# Nanobody variants against a Clostridium CoA-binding domain protein

The target is a CoA-binding domain-containing protein from Clostridium.

Target sequence: MNLESIYSEEITWAVIGDILNKEKYAYKILKNFENKGYNVVGVTPYDEIDGEMKELKDIDLNIEGVNLCVSPSKGYENLFNDTNHKIKYVIAQPGARSEKIKELCKDRGIEYIEACTLVTLIKKNRI

Starting nanobody, numbered consecutively along its chain: QVQLQESGGGLVQAGGSLRLSCAASERLSSISSIGWFRQAPGREREFLAQIMFKLDKAYYAESVKDRTTISRDNAKNTVYLEMNNLNADDTGIYFCAASDIGVYGKGRAFDYWGQGTQVTVSS

The predicted pose of the binder on its target:
Amino acid sequence: MNLESIYSEEITWAVIGDILNKEKYAYKILKNFENKGYNVVGVTPYDEIDGEMKELKDIDLNIEGVNLCVSPSKGYENLFNDTNHKIKYVIAQPGARSEKIKELCKDRGIEYIEACTLVTLIKKNRI
Amino acid sequence: QVQLQESGGGLVQAGGSLRLSCAASERLSSISSIGWFRQAPGREREFLAQIMFKLDKAYYAESVKDRTTISRDNAKNTVYLEMNNLNADDTGIYFCAASDIGVYGKGRAFDYWGQGTQVTVSS
């Protein structure tokens, strides 16, 4: 399944990454999702401030898609620890990819895709 | 730049309730989220509650979630904080803040802050 088709679905996304740093791709991906009207939430394992939502498993939403924009070890940890969501898609950005994540996704019936979300979102004709 | 104005603070009896308002200069649909924080003298700013508008979801700090409600009125561009069973530890300046991104409970994500409203809980 190609990424454009996936981003045409009405699902809720999580972007896992350094989303508070406006110079990083995780921030740009989150903002592009929001500006185009997607249901999306950011998750950052890098922030040590008193936030209540630190990992994917802590998000009280029906998350069906995940954009990984963290190190492979942190991405794997977040996915592995999540027993609360029925994830359909994991989109791994450059630098977030690994065979361990691919195997975890396969074992759980999750479609694992290595692609560039920002390039795809820029091309789409959604607001 | 969104501007925020808190109101509804003042003196409250212990065991009582508060209802604070946060009026936004823009429609709530143009804002990712609004949260409420408080700060007592000599203490760090504390997250209380947050509402994410697109997702229509509210989140609460664990320490206050059993007595706190965040809500909104889109027609008035206003977000509310209600807190019950107040005690002296609830005394402080209450701030609302707006964020351009959907991240829960992260004070660093909030770029636009109100001036704050004082709440004082008497015994």

All structures and binding effects here are computer predictions, not measurements.

## Contacts from CDR1, CDR2 and CDR3

What does L55A + V103I do to the starting nanobody? In CDR2, L55 rests on target N39, while V103 in CDR3 lies against target I19 and G42. Computed binding goes down sharply, and the starting design remains the parent. The variant has no reliable docked position, so its contacts cannot be read. Either the shortened side chain at 55 or the extra bulk at 103 could be responsible.

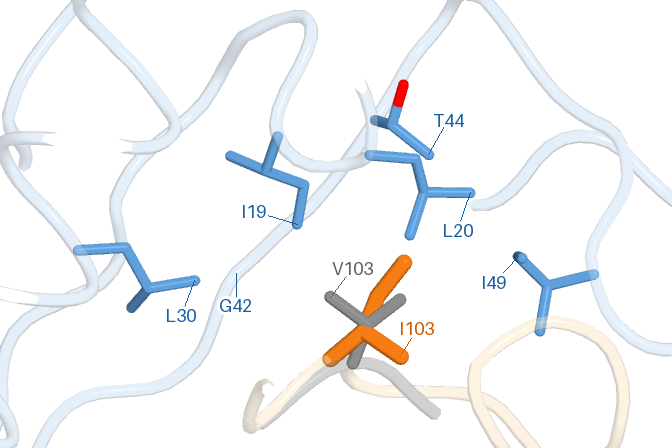
V103I near target I19, L20 and G42, with the old side chain gray, the new one orange and target residues blue. Each close-up shows one of several predicted models, with close polar atoms joined by dashes; the description keeps to bonds found in a majority of the models.

How does the nanobody respond to S32G? This CDR1 serine hydrogen-bonds to target E34. Computed binding goes down, so the serine stays. Glycine makes no lasting contact, and the losses spread: binder K57 loses its hydrogen bond to the target D60 backbone, I101 leaves target K31, and V103 leaves target G42. The small hydroxyl probably helps position the whole binding face.

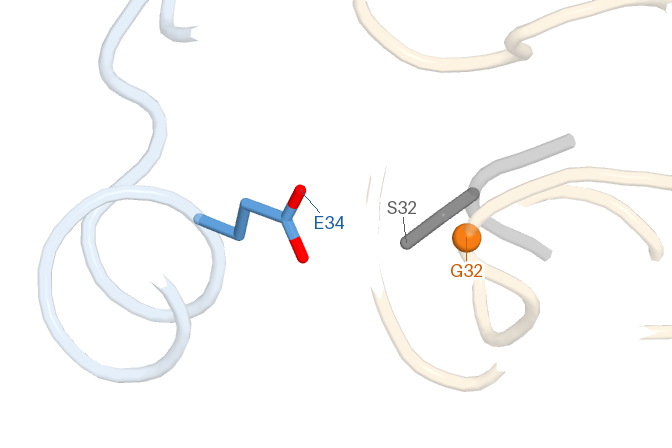
S32G beside target E34.

What happens with Y59N in CDR2, where the tyrosine leans on target M53? Computed binding holds about level, and the parent is unchanged. Asparagine finds no steady partner, and binder I101 loses touch with target K31. The ring's contact with methionine apparently contributes little in this design.

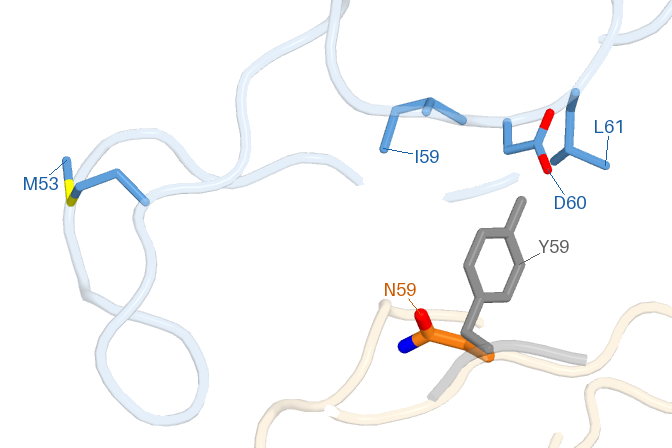
Y59N near target M53, I59, D60 and L61.

What follows from S32D + L55N, which replaces the serine bonded to target E34 and the leucine lying on target N39? There is a steep drop in computed binding, and the pair is discarded. The model cannot place this variant with confidence. Aspartate would bring a negative charge up to E34, and asparagine would remove a hydrophobic contact, but the two effects cannot be separated.

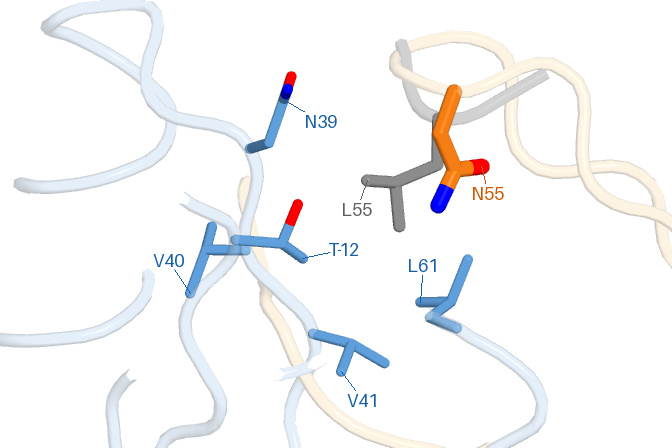
L55N near target N39, V41 and L61, with the variant overlaid on the parent's pose.

## The strand at V41 and the helix from Y27 to E34

How does M52L + Y104P compare with the parent? M52 in CDR2 touches target V41, and Y104 in CDR3 covers target V41 and M53. Computed binding goes up, making this variant the new parent. L52 only grazes V41, while P104 keeps both of the tyrosine's partners. Binder K106 now meets target T44, and R108 eases away from target L20. Proline may stiffen the loop while still offering a nonpolar surface, though this pair alone cannot show which swap helps.

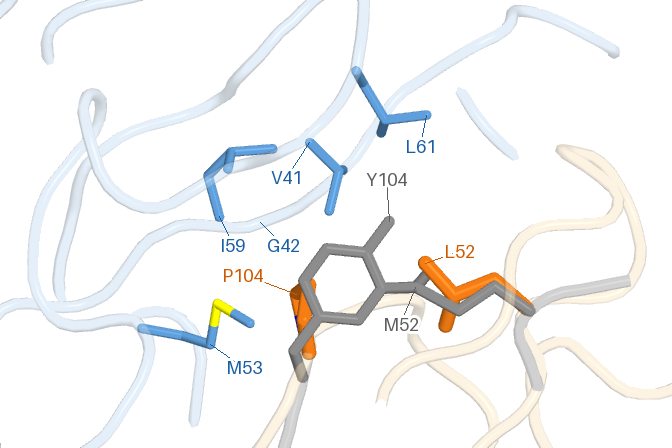
Y104P and M52L near target V41, G42 and M53.

What is the effect of I101T + R108K, both in CDR3? I101 nestles against Y27, L30 and K31 of the target helix, whereas R108 only brushes target L20 and D47. Computed binding goes down, and neither swap is kept. T101 holds on to Y27 and L30 but loses K31, and K108 skims target L20 and E48. Less hydrophobic coverage of the helix is a plausible cause, although the lysine may share the blame.

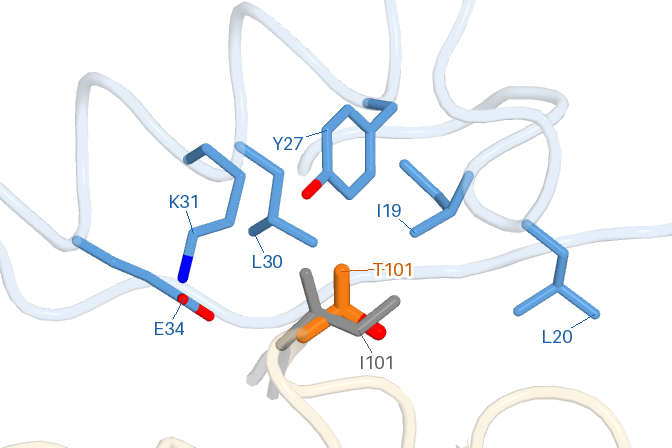
I101T facing target Y27, L30 and K31.

And I101Q by itself, at that same patch of target Y27, L30 and K31? Computed binding falls a long way, so isoleucine remains. Glutamine packs against Y27 alone, and a new salt bridge from binder D100 to target K31 does not compensate. An aromatic ring, a leucine and the carbon stem of a lysine form a greasy surface, which likely suits a branched hydrocarbon much better than a polar amide.

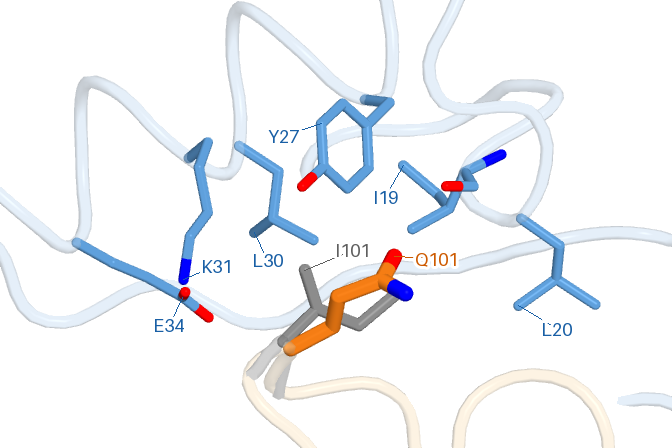
I101Q facing target Y27, L30 and K31.

What does G102E change? The backbone of this CDR3 glycine hydrogen-bonds to target E34 and to the backbone of target G42. Computed binding goes down, and the parent stands. Both bonds survive, so lost contacts do not explain the result. The likely cost is placing a long, negatively charged side chain close to the target's own glutamate.

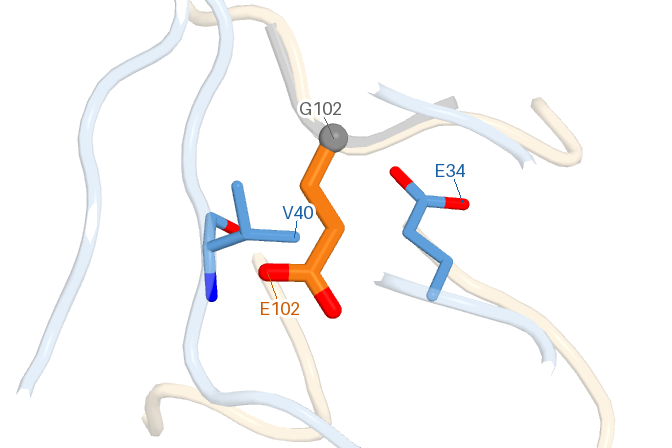
G102E near target E34 and V40.

How does K54R + R108Y fare? K54 in CDR2 lies on target G37 and bonds to its backbone, while R108 has only glancing contact with target L20 and D47. Computed binding goes down steeply, and both swaps are dropped. R54 shifts its hydrogen bond to the target E34 backbone and packs against target G37 and Y38. Y108 settles onto L20 and D47. These contacts do not account for the decline, and neither swap can be singled out.

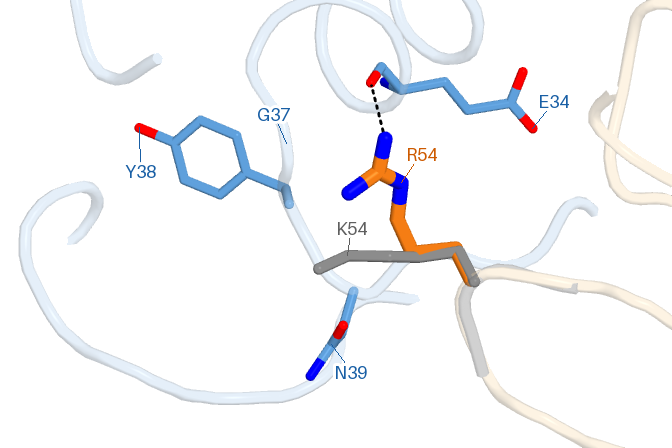
K54R near target E34, G37, Y38 and N39.

## Where CDR3 meets the target's loops

What comes of V103F, at the valine touching target I19 and G42? Computed binding goes down, leaving valine in place. The ring keeps both partners and reaches target L20 and T44 as well. Binder I101 gains target I19, while binder K106 gives up T44 and forms a salt bridge with target E52. The larger side chain may crowd the site and rearrange its neighbors, so touching more of the target need not mean fitting it better.

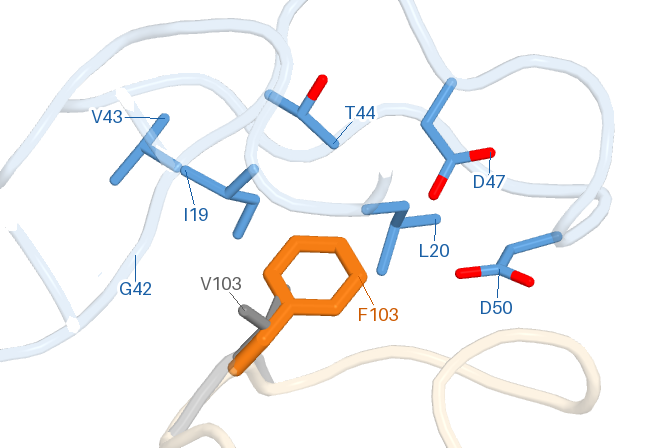
V103F among target I19, L20, G42 and T44.

What about K106N? The lysine lies against target T44 and hydrogen-bonds to the backbone of target Y46. Up goes computed binding, and this variant becomes the parent. N106 itself makes only faint contact with target L20, T44 and D50. However, binder P104 now reaches target I59, and binder G105 forms a backbone hydrogen bond with the backbone of target E52. The benefit seems indirect, with a shorter, neutral side chain letting the neighboring stretch of loop settle.

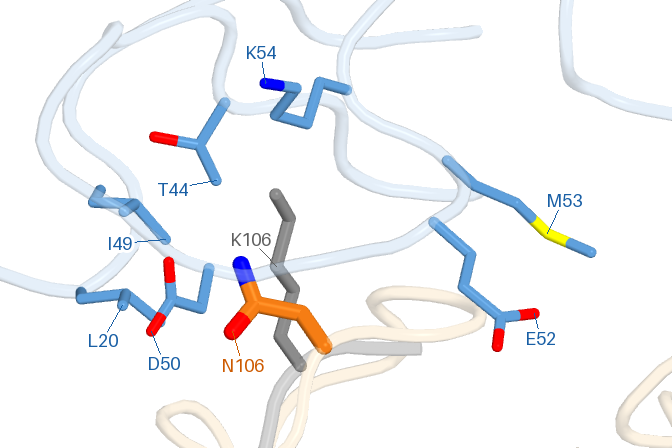
K106N near target L20, T44, D50 and E52.

What happens when P104Y restores the original tyrosine? In the current parent, the proline contacts target V41, M53 and I59. Computed binding goes down, so proline is retained. Tyrosine keeps only I59. Binder N106 picks up target I49, but binder Y59 leaves M53 and G105 loses its bond to target E52. This single swap shows that the prediction favors proline here, probably because its compact ring both fits the nonpolar patch and shapes the loop.

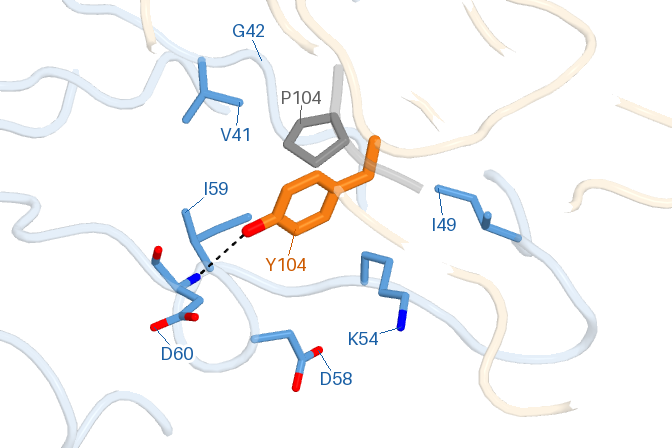
P104Y near target V41, G42 and I59.

Where does N106T + A109N lead? Both CDR3 residues are lightly engaged, N106 with target L20, T44 and D50, and A109 with L20. The result is a large fall in computed binding, and the parent is kept. T106 packs against target I49 and N109 against L20, but binder I101 loses target K31 and P104 loses target I59. One or both swaps may bend the loop away from its more useful contacts.

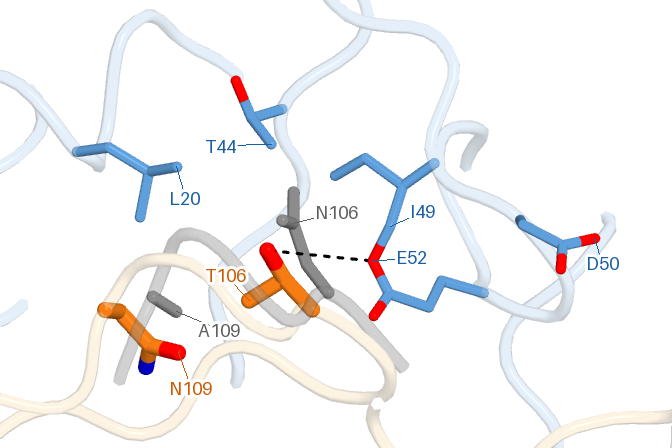
N106T and A109N near target L20, T44 and I49.

## Around E34 and along CDR2

How does G102S perform, at the glycine whose backbone bonds to target E34 and G42? Computed binding goes up, and the serine passes into the new parent. It preserves both backbone bonds, adds a side-chain hydrogen bond to E34 and touches target V41. The bond between binder G105 and target E52 disappears, suggesting it is dispensable. Unlike the glutamate tried here, serine is small and uncharged, and its hydroxyl is a natural donor to a carboxylate, which probably explains the difference.

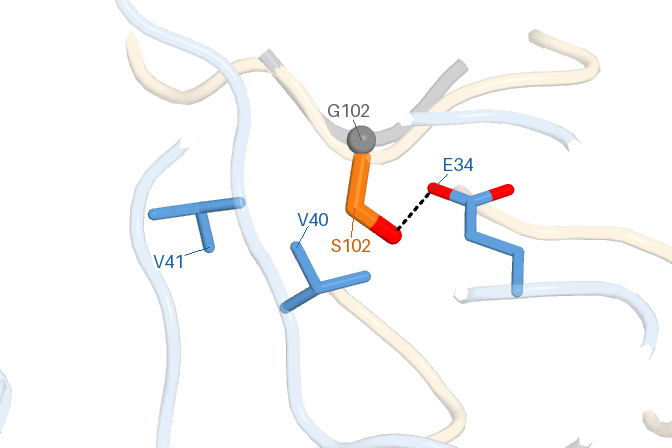
G102S beside target E34, V40 and V41.

What does K57R + I101N do? K57 in CDR2 packs against target D60 and L61, forming both a salt bridge with D60 and a hydrogen bond to its backbone. I101 covers target Y27, L30 and K31. Computed binding goes down heavily, and the variant is set aside. R57 preserves most of the lysine's interactions, but N101 touches only L30, and binder D111 loses its salt bridge to target K22. Given the earlier result with glutamine, the polar residue at 101 is the stronger suspect, though arginine is not tested alone.

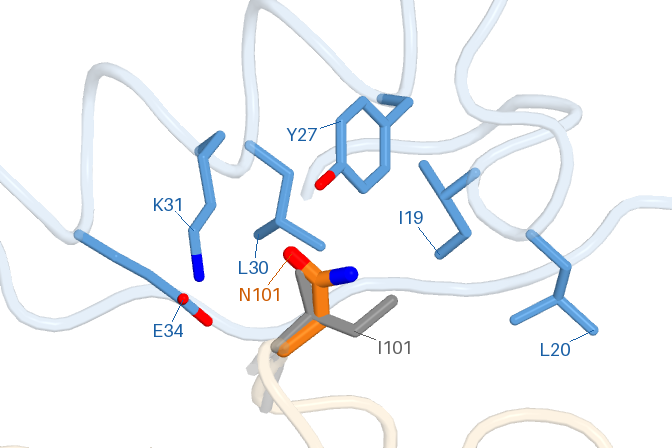
I101N facing target Y27, L30 and K31.

What is the outcome of L55M + G105I? L55 rests on target N39, and G105 in CDR3 just skims target G51, E52 and M53. Computed binding hardly moves, so the parent stays. M55 extends across target N39, V40 and L61, while I105 makes no consistent contact. Both swaps might be neutral, or their effects might cancel.

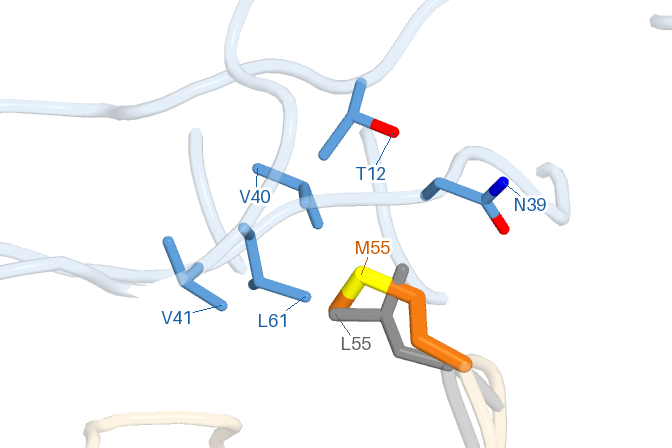
L55M, from the variant that also carries G105I, near target N39, V40 and L61.

How does L55M behave alone, replacing the leucine on target N39? Again computed binding is essentially unchanged, and leucine is kept. Methionine reaches target N39, V40 and L61 as before, and binder Y59 gains a contact with target D60. Either hydrophobic side chain appears adequate at 55, which also suggests that G105I has little effect in the pair.

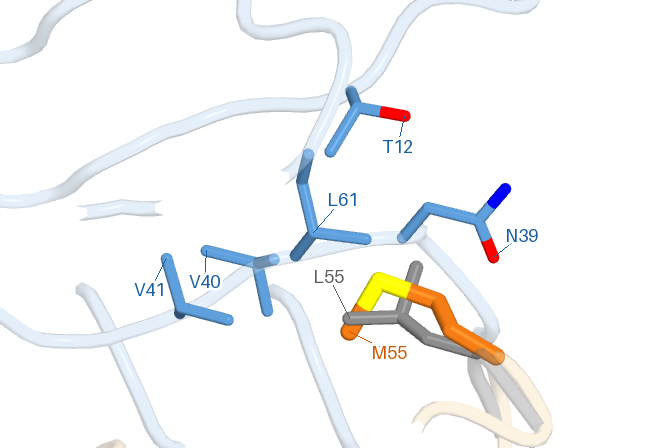
L55M alone near target N39, V40 and L61.

## What the target wants from a binder

The best design carries M52L + G102S + Y104P + K106N. Its computed binding is far above that of the starting nanobody, and its interface is predicted with confidence.

Final sequence: QVQLQESGGGLVQAGGSLRLSCAASERLSSISSIGWFRQAPGREREFLAQILFKLDKAYYAESVKDRTTISRDNAKNTVYLEMNNLNADDTGIYFCAASDISVPGNGRAFDYWGQGTQVTVSS

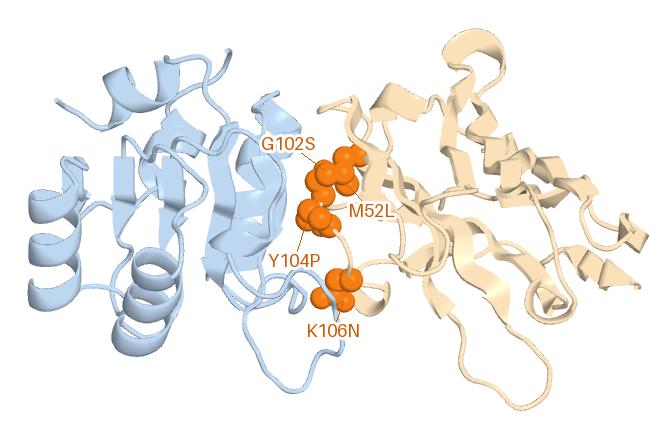
The final complex, with the target pale blue, the binder pale orange and side chains that differ from the start as orange spheres.

The predictions favor an interface centered on binder positions 101 to 104. Position 101 needs a hydrophobic side chain such as isoleucine against target Y27, L30 and K31. At 102, serine supplies a small hydrogen-bond donor for target E34 while its backbone pairs with target G42. Valine suits 103 beside target I19, and proline suits 104 over target V41, M53 and I59. At 106, asparagine is preferred to lysine despite making little contact itself.

Around this core, the predictions favor keeping binder S32 as another donor to target E34, with leucine or methionine at 55 on target N39. The best design also retains salt bridges from binder K57 to target D60 and from binder D111 to target K22, though neither is tested in isolation. Binder positions 59 and 105 look more tolerant.

The swaps to avoid, on these predictions, are polar residues at 101, acidic side chains close to target E34, loss of the hydroxyl at 32, and aromatic rings at 103 or 104. Extra contacts alone are a poor guide, since the modelled gains appear to come from compact side chains that let CDR3 sit well on the target.